# An antibody Fv against an archaeal KEOPS complex subunit

The surface this antibody covers has two parts: an exposed β-strand near the target's N-terminus, and the neighbouring face of its C-terminal helix. Hydrophobic side chains lie between them, bordered largely by acidic ones. The target is a subunit of the archaeal KEOPS complex, or possibly one domain of it.

Target: MGEQEYEVEITHEGEEEVLRKFLAAMPNFGDNGSKIVAEISNNILRIKITAGDIKTIRSLGDKVMVAMAEIEDSL

Starting design: VH: EVQLVESGGGVVQPGGSLRLSCAASGFLFFLYAMHWVRQAPGKGLEWVSVIKAARGRTYYADSVKGRFSISRDDSKNSLYLQMNSLRTEDTALYYCAKMERIIFKTGDKVIESEDVWGQGTTVTVSS VL: QSVLTQPPSASGTPGQRVTISCSGSSSNIGRSYVNWYQQLPGTAPKLLIYSNNNRPSGVPDRFSGSKSGTSASLAISGLQSEDEADYYCAAPGRRGRLVFGGGTKLTVL

Co-folded model of the target and the binder:
């Protein structure tokens, strides 16, 4: 149980139809004091990664980036 | 302190090769797409290439496609540009840059949120 | 030629408002956003406006951006001598590409 909380917010702008494909691909994760939350507003996809340590931020960040890359490959 | 430091520039004859490096520090390098942008003497900015985070997907300007190869090593926080079959029109100052918007916070303190460019490394292709 | 068209130069006197246009197409500005970069002599470019009309921290509010259709505009109000620089618009293109305008040299008279 860490007292420090780290947060990464990734934003991606685009057409809403395309952004919904990215959103649908985001890992649904909320466990062990860490989570990934994503939403679309005003043609911006915002992905928030919260964790108690940088190692977990790197792991979750990698999962998000892989998902983004797979959608980008399919466009 | 967020920094990008380019190296590997020099003088080379047409048809030659150079490998540029960019050392990154002070930010979560693995999250960012990384770009090369060049500027010929007295000219404007010209985008050269990008490598995306994670899968390493790459894209190139038509003017360099097939001759230049961008790569990254996330364990070393490093970006590279292999330039082959160089031409006189490739003469330029080469910048590496991060341009994606990613906000990193600890508590309520914002750590990184802006694009960053290095100071560039000069490539001269001259016969 | 650059994919995004900017006037090659612009000028004004201190205190005036100056605008710099950026004209693109449906394959870049029309489908995406526009960023603006300021390049002072002898320095690397600096982000001035992102996502059409947002200012990064530290950029004075006298700089503003707008986008309409396939065109964008940078406005500088209350012109100051330190605003003398080259200004570039940039936008995503197709296939992961980024395109820059040809640049506008702003002279403060």
């Amino acid at each position: 149980m860490g007292e420090q909380e780290y947060e990464v917010e990734i934003t991606h702008e685009g057409e809403e139809e395309v952004l919904r494909k990215f959103l649908a691909a985001m890992p649904n994760f909320g466990d062990n004091g860490s989570k990934i939350v994503a939403e679309i507003s005003n043609n911006i996809l915002r992905i928030k990664i919260t964790a108690g340590d940088i190692k977990t931020i790197r792991s979750l960040g990698d999962k998000v980036m892989v998902a983004m890359a797979e959608i980008e490959d399919s466009l | 302190e967020v920094q990008l430091v380019e190296s590997g520039g020099g003088v080379v004859q047409p048809g030659g090769s150079l490998r540029l490096s960019c050392a990154a520090s002070g930010f979560l390098f693995f999250l960012y797409a990384m770009h090369w942008v060049r500027q010929a003497p007295g000219k404007g900015l010209e985008w050269v290439s990008v490598i995306k985070a994670a899968r390493g997907r790459t894209y190139y300007a038509d003017s360099v496609k097939g001759r230049f190869s961008i790569s990254r090593d996330d364990s070393k926080n490093s970006l590279y540009l292999q330039m082959n079959s160089l031409r006189t029109e490739d003469t330029a100052l080469y910048y590496c840059a991060k341009m994606e918007r990613i906000i990193f916070k600890t508590g309520d303190k914002v750590i990184e949120s802006e694009d960053v460019w290095g100071q560039g490394t000069t490539v001269t292709v001259s016969s | 030629q650059s994919v995004l068209t900017q006037p090659p130069s612009a000028s004004g006197t201190p205190g005036q408002r100056v605008t710099i246009s950026c004209s693109g197409s449906s394959s870049n500005i029309g489908r995406s956003y526009v960023n603006w970069y300021q390049q002072l002599p002898g320095t690397a470019p600096k982000l001035l406006i992102y996502s059409n009309n947002n200012r990064p921290s530290g950029v004075p509010d006298r700089f503003s951006g707008s986008k309409s259709g396939t065109s964008a505009s940078l406005a500088i109000s209350g012109l100051q001598s330190e605003d003398e620089a080259d200004y570039y618009c940039a936008a995503p293109g197709r296939r992961g590409r980024l395109v820059f305008g040809g640049g506008t040299k702003l002279t403060v008279l």

Nothing here is measured; all structures and outcomes are computed predictions. Numbering runs sequentially along each chain, not by an antibody scheme. Binder residues are marked heavy or light, and all others belong to the target.

At the start, heavy CDR-H3 pairs backbone to backbone with the strand from Glu5 to Thr11. CDR-H1 and CDR-H2 lie against the helix, and the light chain reaches Glu13. Each design is made from the running best, and its swaps are kept only if it improves on it.

## Light Tyr33 to Val

If light Tyr33 to Val is tested, it should come out level with the running best. Both side chains rest against Glu13, so the CDR-L1 ring seems dispensable here. Tyrosine stays.

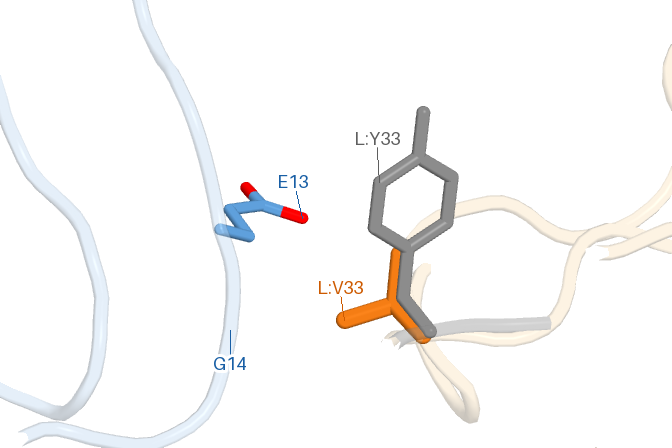
Light Tyr33 to Val near Glu13 and Gly14, with the old binder laid onto the new pose (old side chain gray, new orange, target blue). In every panel, a dashed line is a polar contact in that particular model; the discussion ignores those that don't recur across predictions.

## Heavy Thr106 to Val

The next design carries heavy Thr106 to Val and is predicted to bind more tightly. This CDR-H3 residue keeps its contact with Tyr6 and adds Gln4. A methyl replaces the hydroxyl with little change of shape, which plausibly suits the aromatic neighbour. The swap is kept.

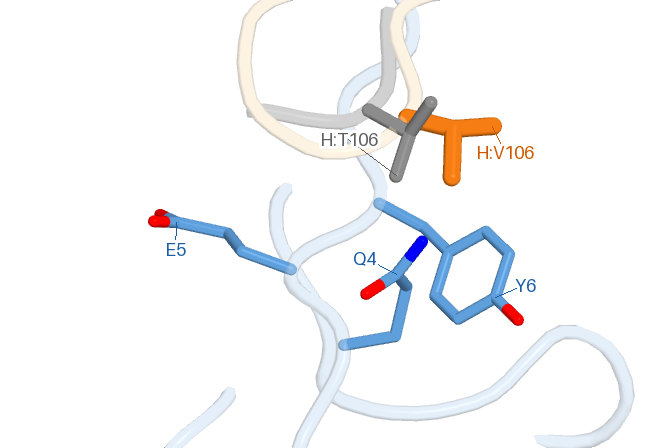
Heavy Thr106 to Val beside Gln4, Glu5 and Tyr6.

## Heavy Lys52 to Trp

The expectation is that heavy Lys52 to Trp weakens binding. In the running best this CDR-H2 lysine has no steady partner, whereas tryptophan lies against Met65, Ala69 and Glu72. The added packing may not repay the loss of a positive charge near the helix's acidic end.

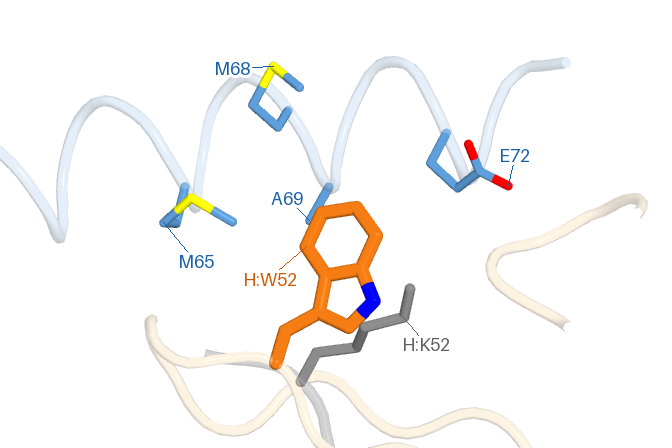
Heavy Lys52 to Trp with Met65, Ala69 and Glu72.

## Heavy Phe104 to Leu

The heavy Phe104 to Leu variant is predicted to lose affinity. The CDR-H3 ring sits against Tyr6, Val8 and Ile54, bridging strand and helix; leucine only grazes Glu7 and Val8. It is apparently too small for the space, and a new salt bridge from heavy Arg57 to Glu70 does not compensate.

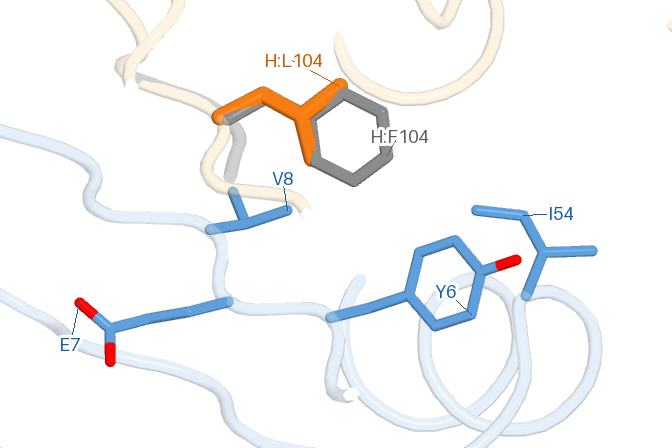
Heavy Phe104 to Leu among Tyr6, Glu7, Val8 and Ile54.

## Heavy Leu28 to Ile, Leu31 to Phe and Arg101 to Met

Carrying heavy Leu28 to Ile, Leu31 to Phe and Arg101 to Met, the binder is predicted to be far weaker. No reliable complex emerges. Heavy Leu31 had fitted against Val8, Gly61 and Met65, while the other two made only glancing contacts. Crowding by the new ring is possible, but the swaps cannot be separated.

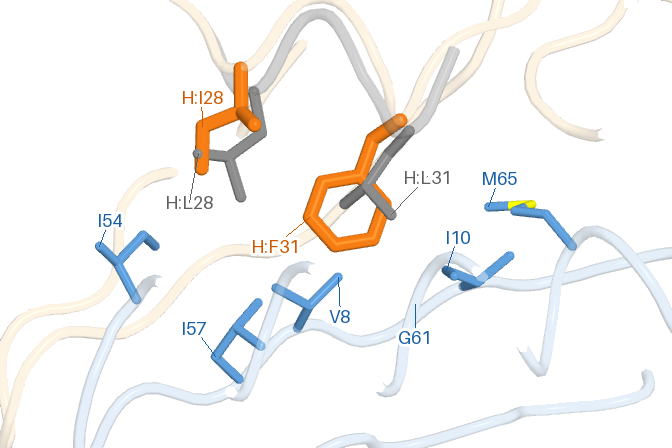
Heavy Leu31 to Phe and Leu28 to Ile near Val8, Ile54, Gly61 and Met65.

## Heavy Arg55 to Tyr

With heavy Arg55 to Tyr, the design should fall behind the running best. A CDR-H2 salt bridge to Glu70 gives way to packing on Asp62, which heavy Ala54 now also meets. Heavy Leu31 loses Gly61, and light Ser51 its hydrogen bond to Glu13. A cation probably suits this acidic stretch better than a ring.

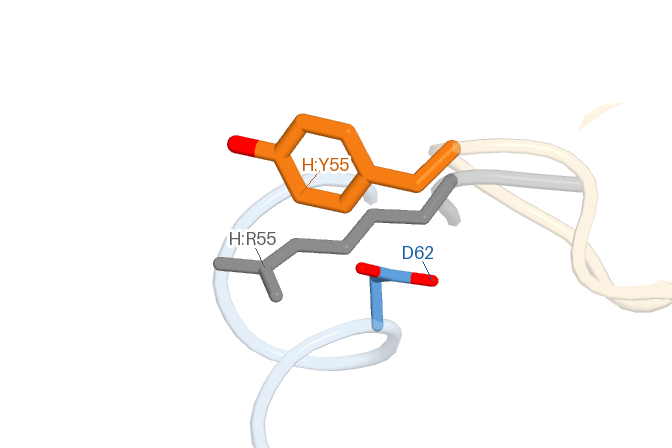
Heavy Arg55 to Tyr beside Asp62, with the old binder laid onto the new pose.

## Heavy Leu31 to Tyr, heavy Lys105 to Arg and light Arg31 to Tyr

Heavy Leu31 to Tyr, heavy Lys105 to Arg and light Arg31 to Tyr together give a looser binder in the prediction. Heavy Tyr31 trades Met65 for Arg58 and hydrogen-bonds to the Ile57 backbone. Heavy Arg105 preserves the lysine's interactions with Glu7, and light Tyr31 brushes Leu75. These contacts do not explain the decline.

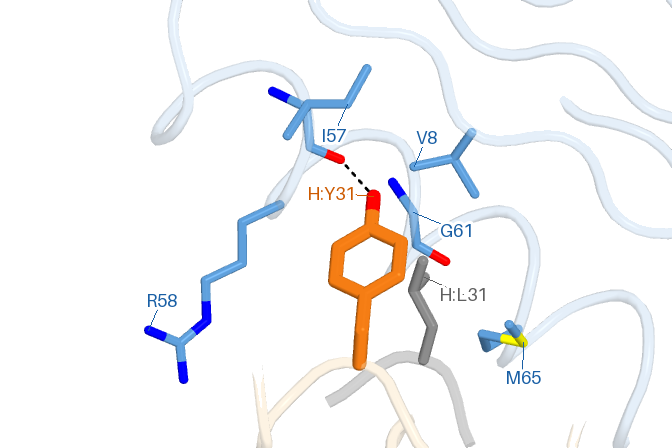
Heavy Leu31 to Tyr with Val8, Ile57, Arg58, Gly61 and Met65.

## Heavy Ala54 to Gly, Phe104 to Leu and Glu114 to Ile

Heavy Ala54 to Gly, Phe104 to Leu and Glu114 to Ile are expected to weaken binding greatly, and the binder cannot be placed with confidence. Glycine removes the methyl that met Met65 and Val66; heavy Glu114 had no steady partner. The leucine alone costs less, so the other swaps probably add to the damage.

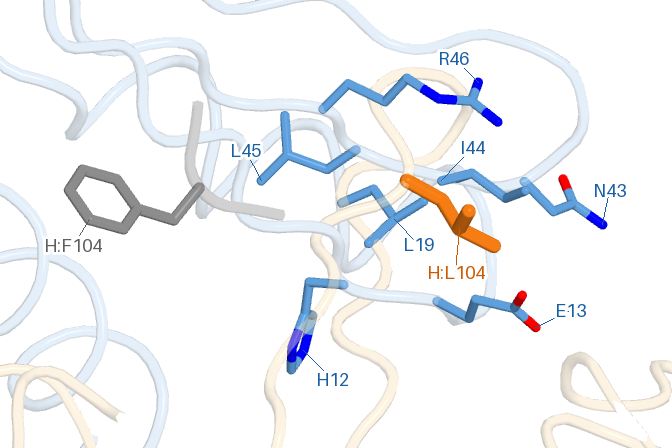
Heavy Phe104 to Leu, with the variant laid onto the earlier design's pose and His12, Glu13, Leu19 and Asn43 to Arg46 drawn.

## Heavy Glu100 to Gln, Ile103 to Val and Asp115 to Gly

The variant with heavy Glu100 to Gln, Ile103 to Val and Asp115 to Gly gains predicted affinity. Heavy Val103 keeps the backbone hydrogen bond to Glu9, and the other two CDR-H3 positions make no lasting contact before or after. Shedding negative charge may help against an acidic target, though no single swap can be credited. All three are kept.

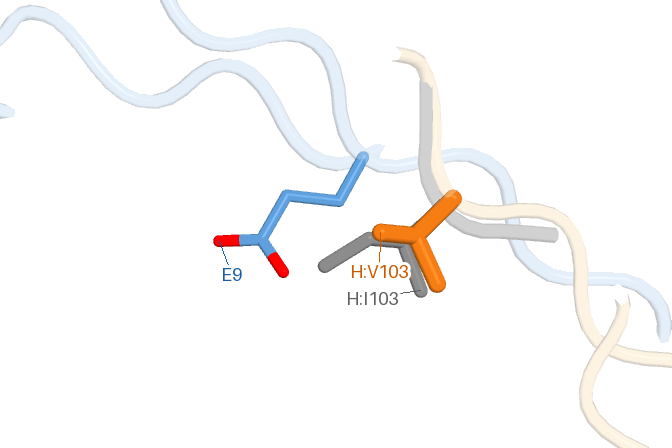
Heavy Ile103 to Val opposite Glu9.

## Heavy Lys52 to Trp, Val103 to Ile and Phe104 to Leu

Carrying heavy Lys52 to Trp, Val103 to Ile and Phe104 to Leu, the binder is probably much weaker. The lysine's salt bridge to Glu72, present in this running best, becomes packing on Ala69 and Glu72. Isoleucine holds the backbone bond to Glu9, but leucine again lets go of Tyr6 and Ile54. The tryptophan and leucine are each unfavourable alone, and their costs may accumulate.

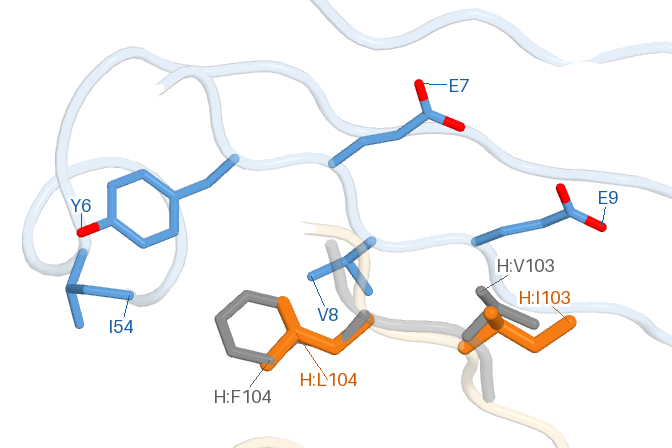
Heavy Phe104 to Leu and Val103 to Ile along Tyr6 to Glu9, with Ile54.

## Heavy Ile102 to Pro

If heavy Ile102 to Pro is tested, it should come out far behind. Packing on Ile10 disappears, and heavy Ala53 loses Met65. Proline also restricts the backbone and lacks an amide hydrogen, a likely handicap within a paired strand.

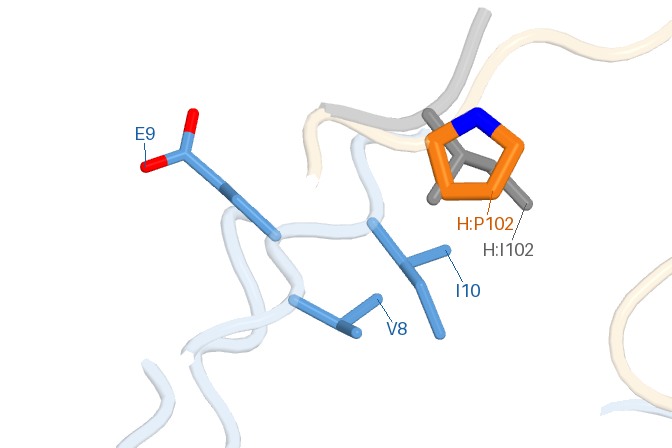
Heavy Ile102 to Pro beside Val8, Glu9 and Ile10.

## Heavy Leu28 to Gly, heavy Phe30 to Pro and light Tyr33 to Asp

Heavy Leu28 to Gly, heavy Phe30 to Pro and light Tyr33 to Asp yield a far looser binder by prediction, with no dependable pose. CDR-H1 gives up the ring that covered Arg58 and Gly61, along with a leucine skimming Val8 and Ile54. The aspartate would put like charge near Glu13. Any of these could contribute.

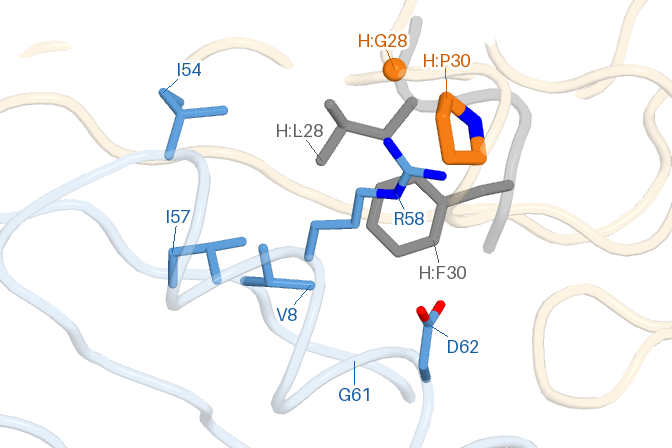
Heavy Phe30 to Pro and Leu28 to Gly near Val8, Ile54, Arg58 and Gly61.

## Heavy Leu28 to Ile

The prediction is that heavy Leu28 to Ile weakens binding. A faint contact with Ile54 remains, but that with Val8 goes. Heavy Phe30 loses Gly61, and heavy Leu31 both Gly61 and Met65. Branching nearer the backbone may unsettle CDR-H1, outweighing a new salt bridge from heavy Asp74 to Arg58.

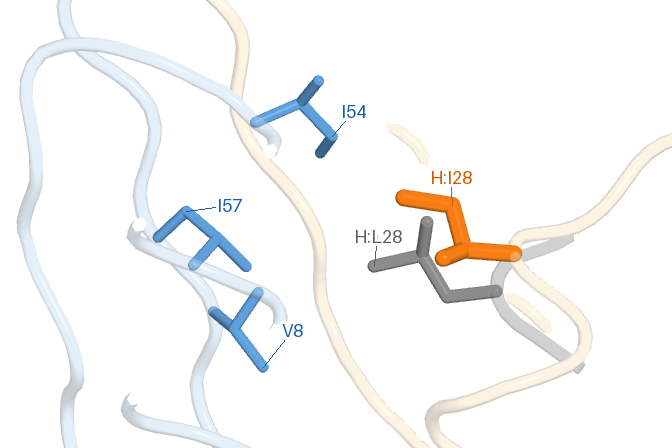
Heavy Leu28 to Ile with Val8, Ile54 and Ile57.

## Heavy Phe104 to Trp

The heavy Phe104 to Trp variant is expected to lose much affinity. The indole keeps Val8 but misses Tyr6 and Ile54. Being aromatic is evidently not enough; the larger ring seems unable to settle between strand and helix.

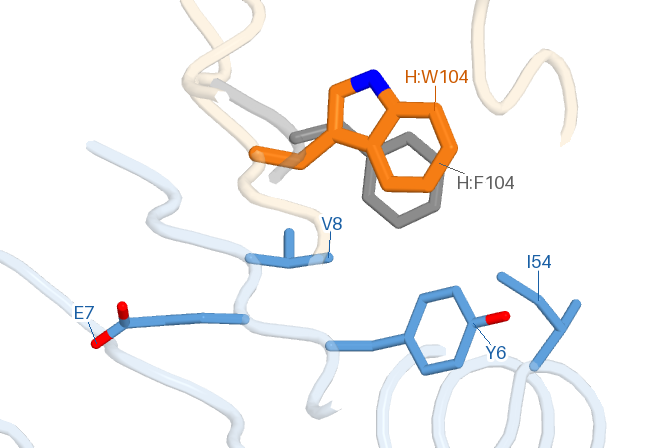
Heavy Phe104 to Trp among Tyr6, Glu7, Val8 and Ile54.

## Heavy Phe104 to Asn

Carrying heavy Phe104 to Asn, the binder is probably far weaker. Like leucine, asparagine just skims Glu7 and Val8, and it also brings a polar amide to a hydrophobic site. Both shape and nonpolar character appear to matter.

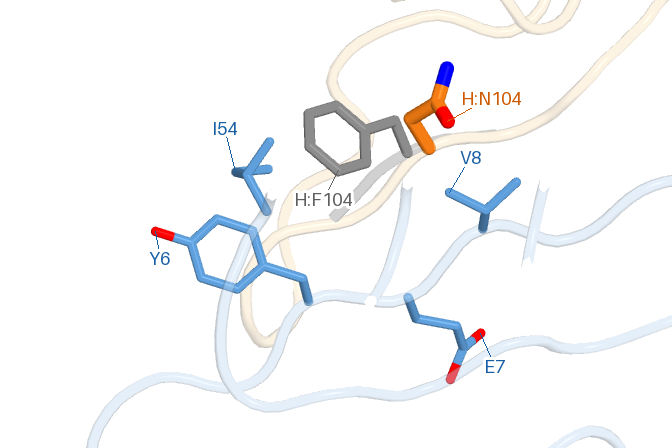
Heavy Phe104 to Asn among Tyr6, Glu7, Val8 and Ile54.

## Light Tyr33 to Val

On the present background, light Tyr33 to Val should come out ahead. Tyrosine now scarcely reaches Glu13, while valine sits against it. Heavy Lys52 gains a salt bridge to Asp73, which heavy Tyr59 and light Arg95 also meet, although heavy Ala54 leaves Met65 and Val66 and heavy Phe30 leaves Gly61. The once neutral swap may now allow a small repositioning, and it is kept.

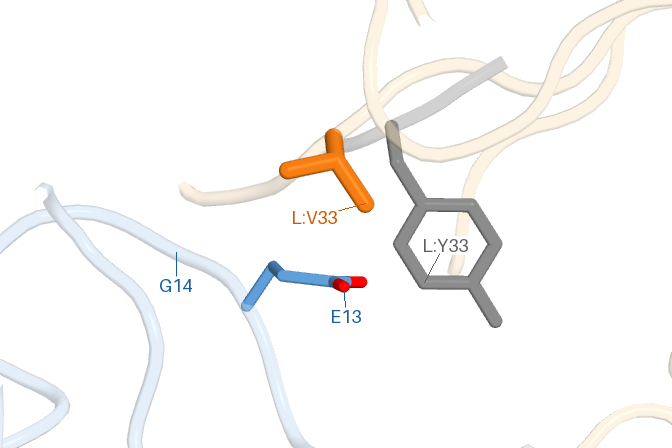
Light Tyr33 to Val near Glu13 and Gly14.

## Heavy Phe30 to Trp

Heavy Phe30 to Trp produces a looser binder in the model. Tryptophan retains Arg58 and adds Ile57 and Gly61, so the contacts do not account for the loss. Phenylalanine stays.

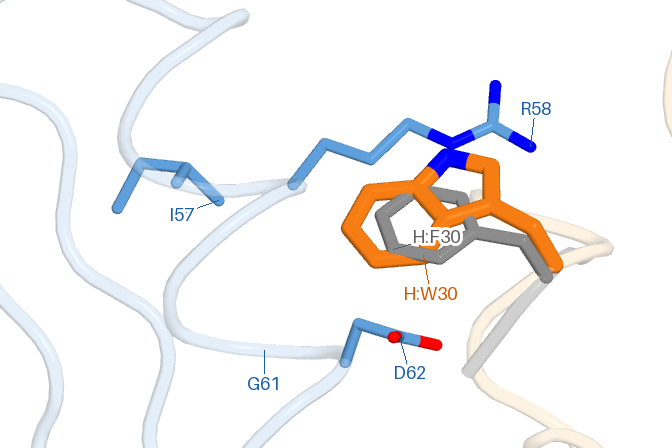
Heavy Phe30 to Trp against Ile57, Arg58, Gly61 and Asp62.

## The final design

The overall best carries heavy Glu100 to Gln, Ile103 to Val, Thr106 to Val and Asp115 to Gly, plus light Tyr33 to Val. It is predicted to bind far better than the start, with moderate confidence in the interface.

Final design: VH: EVQLVESGGGVVQPGGSLRLSCAASGFLFFLYAMHWVRQAPGKGLEWVSVIKAARGRTYYADSVKGRFSISRDDSKNSLYLQMNSLRTEDTALYYCAKMQRIVFKVGDKVIESEGVWGQGTTVTVSS VL: QSVLTQPPSASGTPGQRVTISCSGSSSNIGRSVVNWYQQLPGTAPKLLIYSNNNRPSGVPDRFSGSKSGTSASLAISGLQSEDEADYYCAAPGRRGRLVFGGGTKLTVL

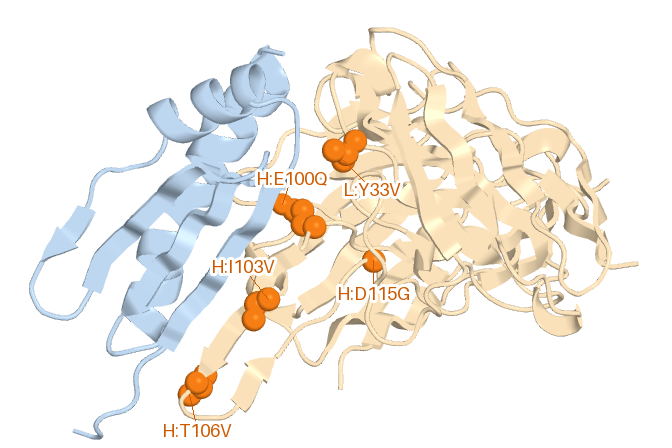
The final complex, target pale blue and binder pale orange, with side chains that differ from the start as orange spheres.

## What this target wants

The predictions favor a CDR-H3 that pairs with Glu5, Glu7, Glu9 and Thr11 through its backbone and presents well-fitted hydrophobic side chains. Heavy 104 calls for phenylalanine against Tyr6, Val8 and Ile54, heavy 102 for isoleucine against Ile10, and heavy 106 for valine beside Tyr6. In CDR-H1, heavy Leu28, Phe30 and Leu31 are best left alone.

Around this core, the models favor cations facing acids: heavy Lys52 and Arg57 near Glu72 and Asp73, heavy Lys105 at Glu7, and heavy Arg101 at Glu13. Valine at light 33 and fewer acidic residues in CDR-H3 may help, depending on the accompanying swaps.

They disfavor proline in the paired strand, leucine, tryptophan or asparagine at heavy 104, and rings in place of heavy Lys52 or Arg55. Larger side chains that merely touch more of the helix bring no predicted gain.